The starting design was a 117-residue nanobody (VHH) modelled against the UPF0250 protein CMP07_13270 from Gammaproteobacteria. All structures and binding outcomes described here were computed rather than measured.

Target sequence: MNIKLDTEGALEFPCRYPVKAMTHARERALDQVITAIANQGADPDRASVTVRPSRNGRFQSITVEVHAQSRTQLESVYSSLRALDVVVMTL

Starting design: QLQLVESGGGLVQAGGSLRLSCTASGSEYPMGWFRQGPGKEREFVAYISSSGGTTLYADSVKGRFTISRDNAKNTLYLQMNSLKSEDTAVYYCAADRLTPYYFSAVWGKGTRVTVSS

The binder's CDR3 loop lay against a target helix and the target's C-terminal end. Binder Asp96 formed a salt bridge with target Arg82, while binder Phe103 sat among target Leu11, Tyr17, Arg71, Leu74, Glu75 and Tyr78. Framework residues Phe34, Phe44, Tyr47 and Leu56 covered the target's strands at Met22, His24, Phe59, Val88 and Met89. Binder Glu41, Glu43 and Asp59 paired with target Arg52, Arg55 and Arg58, respectively. Each variant was made from the current lead, initially this design, and compared with it.

P30I+D96T was predicted to impair binding severely. Binder Pro30, in CDR1, had only grazed target Met89. Binder Asp96, besides its salt bridge, had rested on target Met89 and Thr90 and hydrogen-bonded to both the backbone and side chain of Thr90. The variant could not be placed reliably on the target. Neutral threonine cannot supply the salt bridge, but the loss could not be assigned to either change alone.

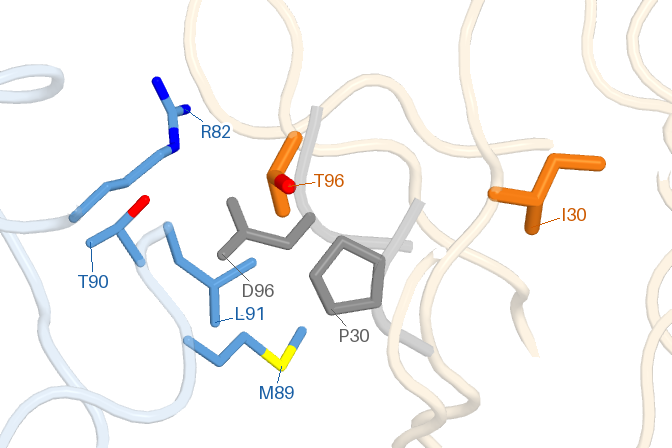
D96T and P30I are shown near target Arg82, Met89, Thr90 and Leu91, with old side chains gray, new ones orange and target residues blue. The close-ups each come from a single predicted structure, whose polar contacts are dashed; the description keeps to bonds found in a majority of the models.

P100E was predicted to be harmless but offered no gain, and it was not kept. Both proline and glutamate at binder position 100 hydrogen-bonded to target Arg71 through the backbone. The new carboxylate formed no salt bridge, which suggests that the main chain did the work here.

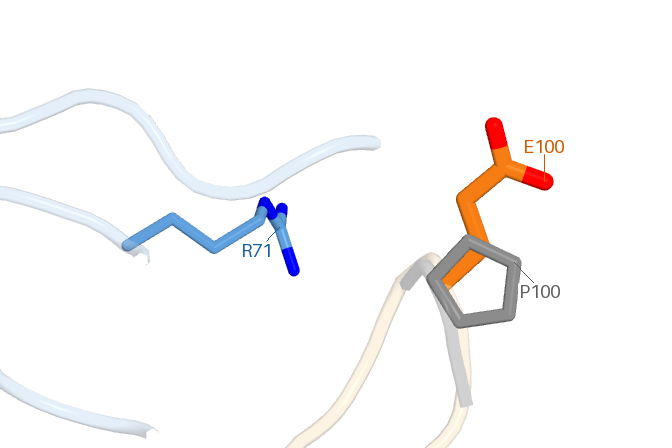
P100E is shown beside target Arg71.

With D96Y+F103H, predicted affinity fell sharply. The changes removed the binder's charged partner for target Arg82 and put a smaller, more polar ring in place of the one held by target Leu11, Tyr17, Leu74 and Tyr78. No dependable binding geometry emerged, and either change could have been responsible.

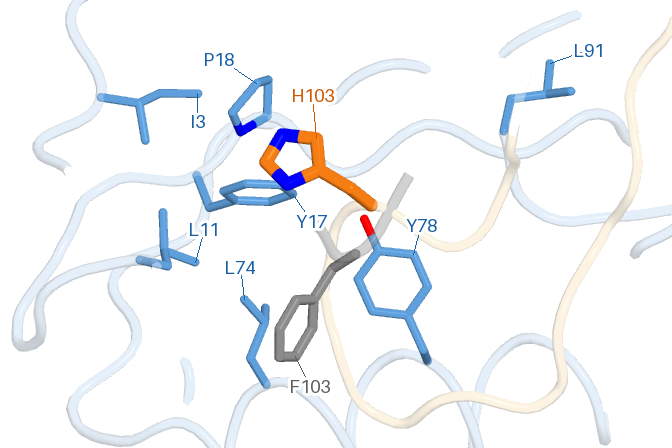
F103H is overlaid on the earlier design's pose, among target Leu11, Tyr17, Leu74 and Tyr78.

F103W weakened the modelled interaction. Binder Phe103 had occupied its largely hydrophobic pocket while its backbone hydrogen-bonded to target Tyr17 and Tyr78. The larger indole may have fitted less well, although the variant's placement was too uncertain to show its contacts.

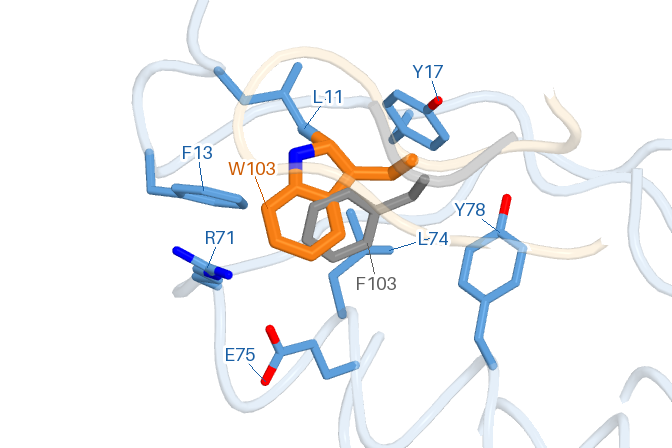
F103W is shown with target Leu11, Phe13, Tyr17, Leu74 and Tyr78.

L56V+R97W was far inferior by the score. Binder Leu56 had lain against His24 and Val88 on the target's strands, and binder Arg97 had made only slight contact with target Arg82. Valine may have been too short or tryptophan too bulky, but the variant gave no trustworthy complex and the two effects were not separated.

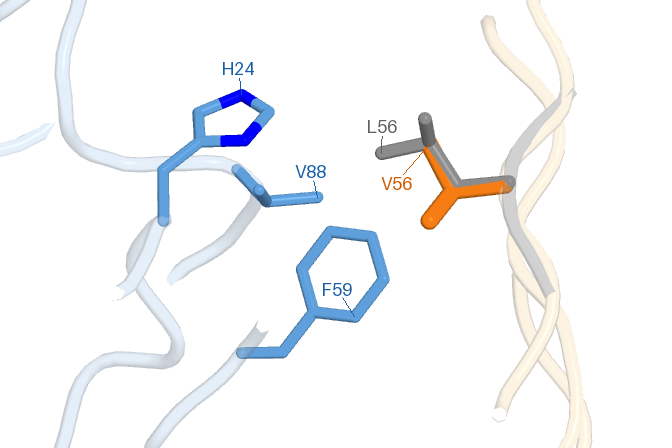
L56V is overlaid on the earlier design's pose, beside target His24, Phe59 and Val88.

D96K+Y101L was predicted to be very harmful. Binder Asp96 had paired with target Arg82, and binder Tyr101 had covered target loop residues Gly9 and Ala10. The new contacts could not be established. Repulsion between the lysine and target Arg82 was a plausible cause, though the loss of the tyrosine may have contributed.

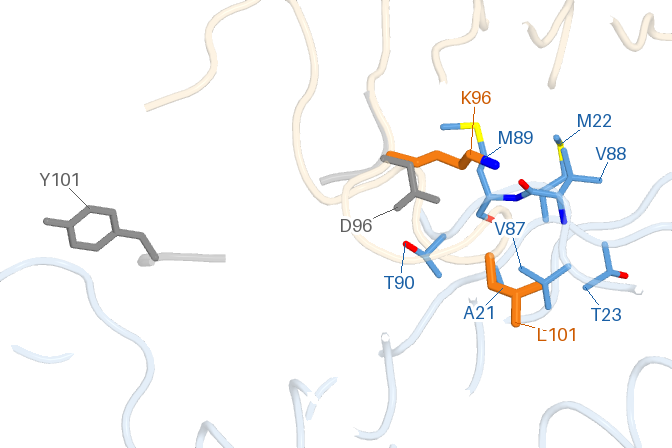
D96K and Y101L are shown with target Met22, Val88, Met89 and Thr90.

L98T raised predicted affinity and was carried forward in the current lead. Binder Leu98 had pressed against Glu75, Tyr78 and Arg82 on the target helix. Threonine only brushed the latter two, and binder Asp96 gained close packing with target Arg82. A smaller, polar residue may have suited this charged surface and left more room for the neighboring salt bridge.

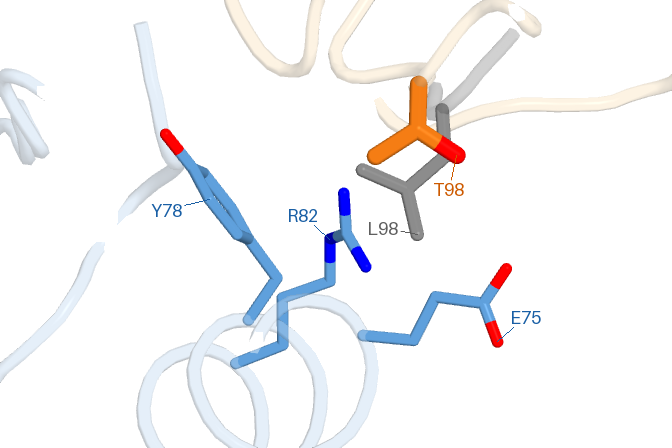
L98T is shown against target Glu75, Tyr78 and Arg82.

F103I was predicted to impair binding. Isoleucine still reached target Leu11, Tyr17, Leu74 and Tyr78, but lost Arg71, Glu75 and the backbone hydrogen bond to Tyr17. Binder Leu56 also came away from target His24. The shorter, β-branched side chain probably filled the pocket less completely than the ring had.

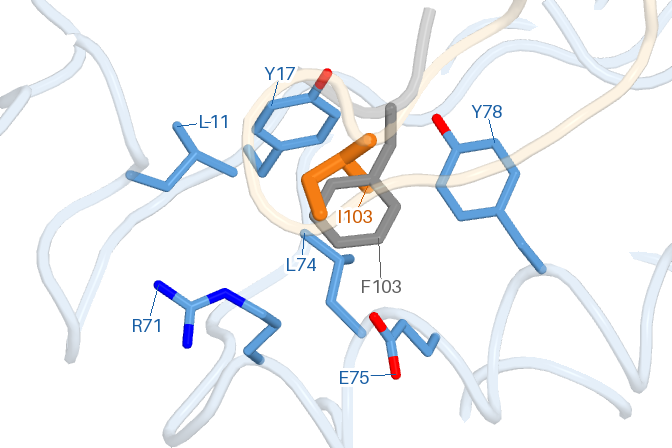
F103I is shown among target Leu11, Tyr17, Arg71, Leu74, Glu75 and Tyr78.

F103W, now made alongside binder Thr98, again lowered predicted affinity. Tryptophan retained all of phenylalanine's partners and added a backbone hydrogen bond to target Tyr78. Elsewhere, packing was lost between binder Leu56 and target Phe59, and between binder Asp96 and target Arg82. Accommodating the larger ring may have shifted the rest of the interface.

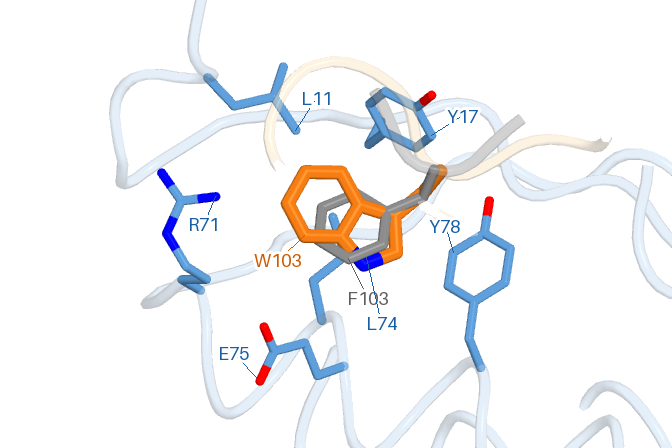
F103W is shown with target Leu11, Tyr17, Arg71, Leu74, Glu75 and Tyr78.

F103L left the modelled interaction about as strong as before, and Phe103 stayed in the current lead. Leucine gave up target Glu75 but, unlike isoleucine, kept Arg71 and the backbone hydrogen bond to Tyr17. The pocket therefore appeared to depend more on the size and shape of a hydrophobic side chain than on aromaticity.

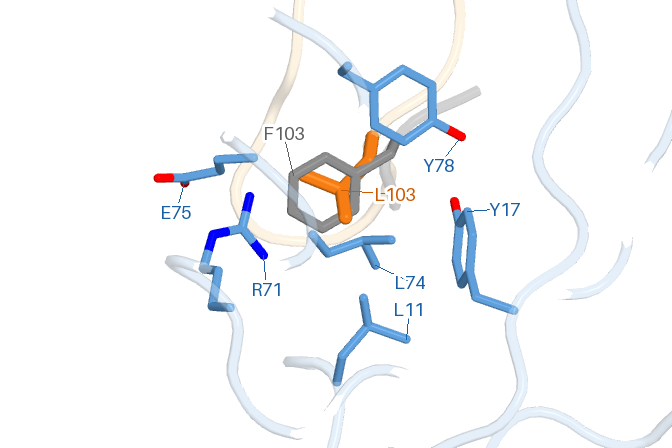
F103L is shown surrounded by target Leu11, Tyr17, Arg71, Leu74, Glu75 and Tyr78.

P30V caused a large fall in predicted affinity. Binder Pro30 had made only glancing contact with target Met89, and the variant had no well-defined placement, so the contacts did not explain the result. Proline restricts the backbone and may have held CDR1 in a shape that supported the binding face.

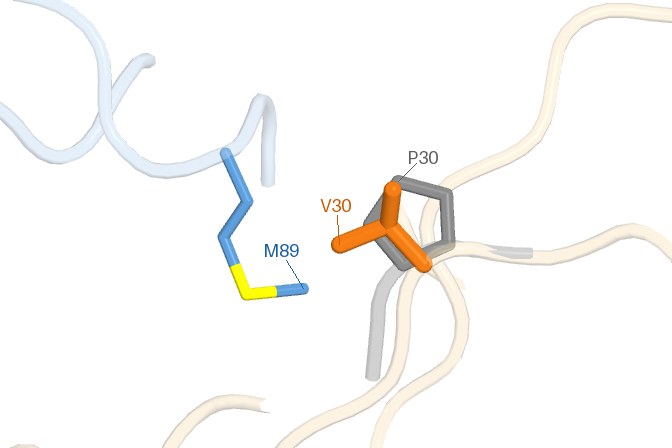
P30V is shown near target Met89.

S104G made the modelled interaction much stronger and joined L98T in the current lead. Binder Ser104 had lightly touched target Tyr17, Tyr78 and Leu91, and glycine made similarly light contact with Tyr78, Arg82, Thr90 and Leu91. Binder Thr98 gained a hydrogen bond to target Arg82, although binder Leu56 lost its packing against target His24. Glycine has no side chain and allows unusual backbone angles, which may have let CDR3 settle more favorably.

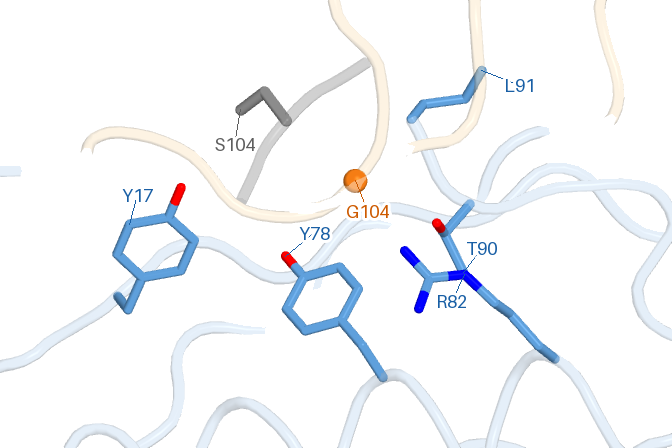
S104G is shown with target Tyr17, Tyr78, Arg82, Thr90 and Leu91.

G104K was inferior by the score. Lysine skimmed target Tyr17 and Leu91 and formed no salt bridge. Binder Phe103 gained a backbone hydrogen bond to target Tyr78, but binder Thr99 lost one to target Arg71, and binder Phe34 no longer lay against target Leu91. Since both serine and lysine fell short of glycine, the position seemed to favor having no side chain.

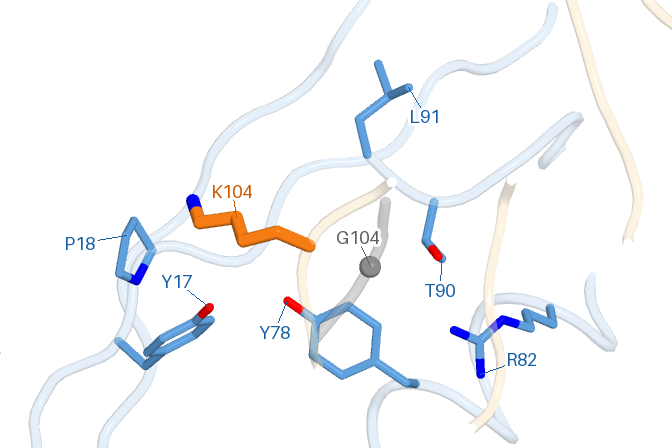
G104K is shown with target Tyr17, Pro18, Tyr78, Arg82, Thr90 and Leu91.

Y47M+Y101K was predicted to be harmful. Methionine at binder position 47 preserved the contacts with target Val88 and Met89. Binder Tyr101 had covered target Gly9 and Ala10 and hydrogen-bonded to the backbone of Glu8, whereas lysine only grazed target Glu8 and Arg71. Binder Leu56 regained target His24, while binder Phe34 lost target Leu91. The contacts changed more at position 101 than at 47, but neither change was tested alone.

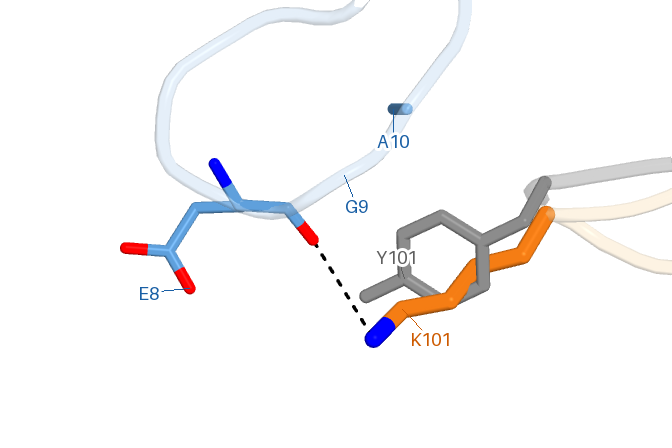
Y101K is shown beside target Glu8, Gly9 and Ala10.

Predicted affinity fell with D96Q+Y102F. Glutamine stayed against target Met89 and kept the hydrogen bond to the Thr90 backbone, but lost the bond to the Thr90 side chain and the salt bridge with Arg82. Binder Tyr102 had scarcely touched target Tyr17, and phenylalanine found no consistent partner. A new backbone hydrogen bond from binder Gly104 to target Thr90 did not make up the difference. The missing carboxylate was the likelier cause, though it was not isolated.

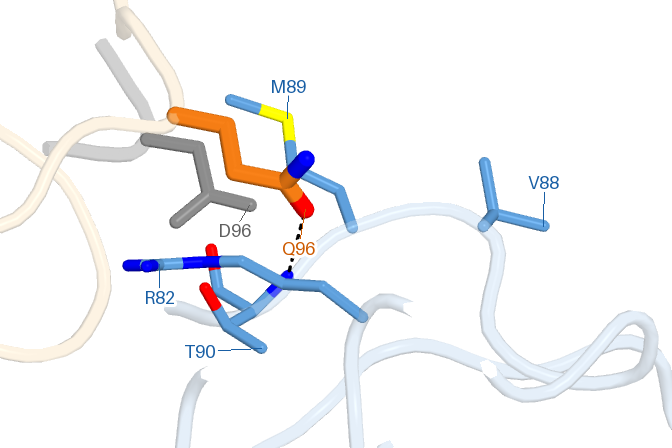
D96Q is shown with target Arg82, Val88, Met89 and Thr90.

Y101M+Y102R was predicted to improve binding, and both changes entered the current lead. Methionine traded the tyrosine's hold on target Glu8, Gly9 and Ala10 for light contact with Leu5, Gly9 and Leu11. Binder Arg102, like the tyrosine before it, was marginal, just reaching target Tyr17 and Leu91. However, binder Pro100 gained a backbone-to-backbone hydrogen bond with target Leu11, and binder Leu56 returned to target His24. The pair may have acted indirectly, by letting CDR3 align with the target's N-terminal loop.

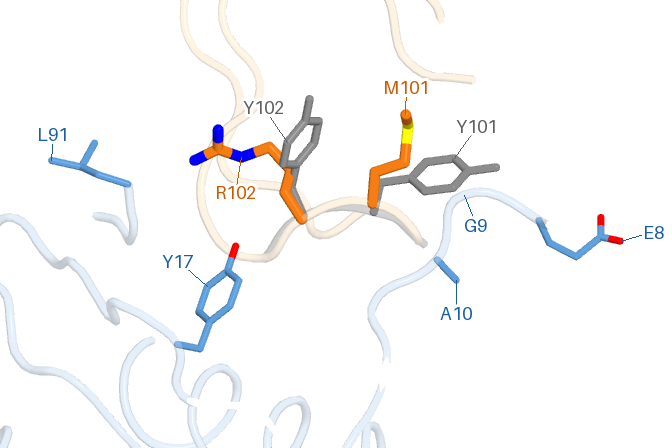
Y101M and Y102R are shown with target Glu8, Gly9, Ala10, Tyr17 and Leu91.

R97V left predicted affinity essentially unchanged and was not adopted. Arginine and valine at binder position 97 each made only slight contact with target Arg82, suggesting that neither the charge nor the length of the arginine mattered much.

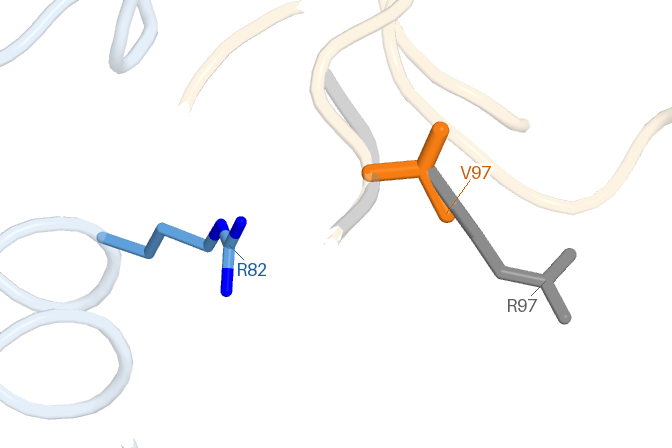
R97V is shown near target Arg82.

The best design overall carried L98T+Y101M+Y102R+S104G. It was predicted to bind far more strongly than the starting design, and its interface was modelled with confidence.

Final design: QLQLVESGGGLVQAGGSLRLSCTASGSEYPMGWFRQGPGKEREFVAYISSSGGTTLYADSVKGRFTISRDNAKNTLYLQMNSLKSEDTAVYYCAADRTTPMRFGAVWGKGTRVTVSS

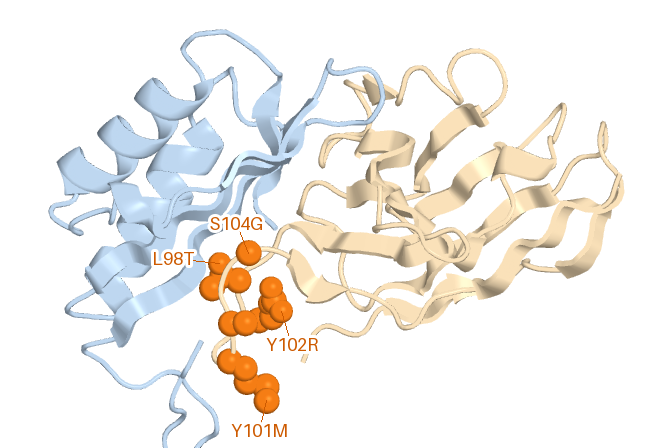
The final complex is shown with the target pale blue, the binder pale orange and the side chains that differ from the start as orange spheres.

Taken together, the predictions favored a binder anchored by CDR3 and supported by its framework. Hydrophobic side chains at binder positions 34, 44, 47 and 56 covered the target's strands, Ala105 and Trp107 of the binder met target Leu91, and acidic residues at 41, 43 and 59 matched the target's arginines, although none of these was varied alone. Within CDR3, position 103 did best with phenylalanine or leucine in the pocket around target Tyr17 and Tyr78. Aspartate appeared to suit position 96, where it engaged both target Arg82 and Thr90. Every variant lacking it fared worse, though each also carried a second change.

Around these anchors, the predictions favored proline at binder position 30, a small polar threonine at 98, glycine at 104, and methionine with arginine as a pair at 101 and 102. Valine at 97 and glutamate at 100 were tolerated. They argued against isoleucine or tryptophan at 103, a side chain at 104, a β-branched replacement for Pro30 and, less certainly, removal of the negative charge at 96.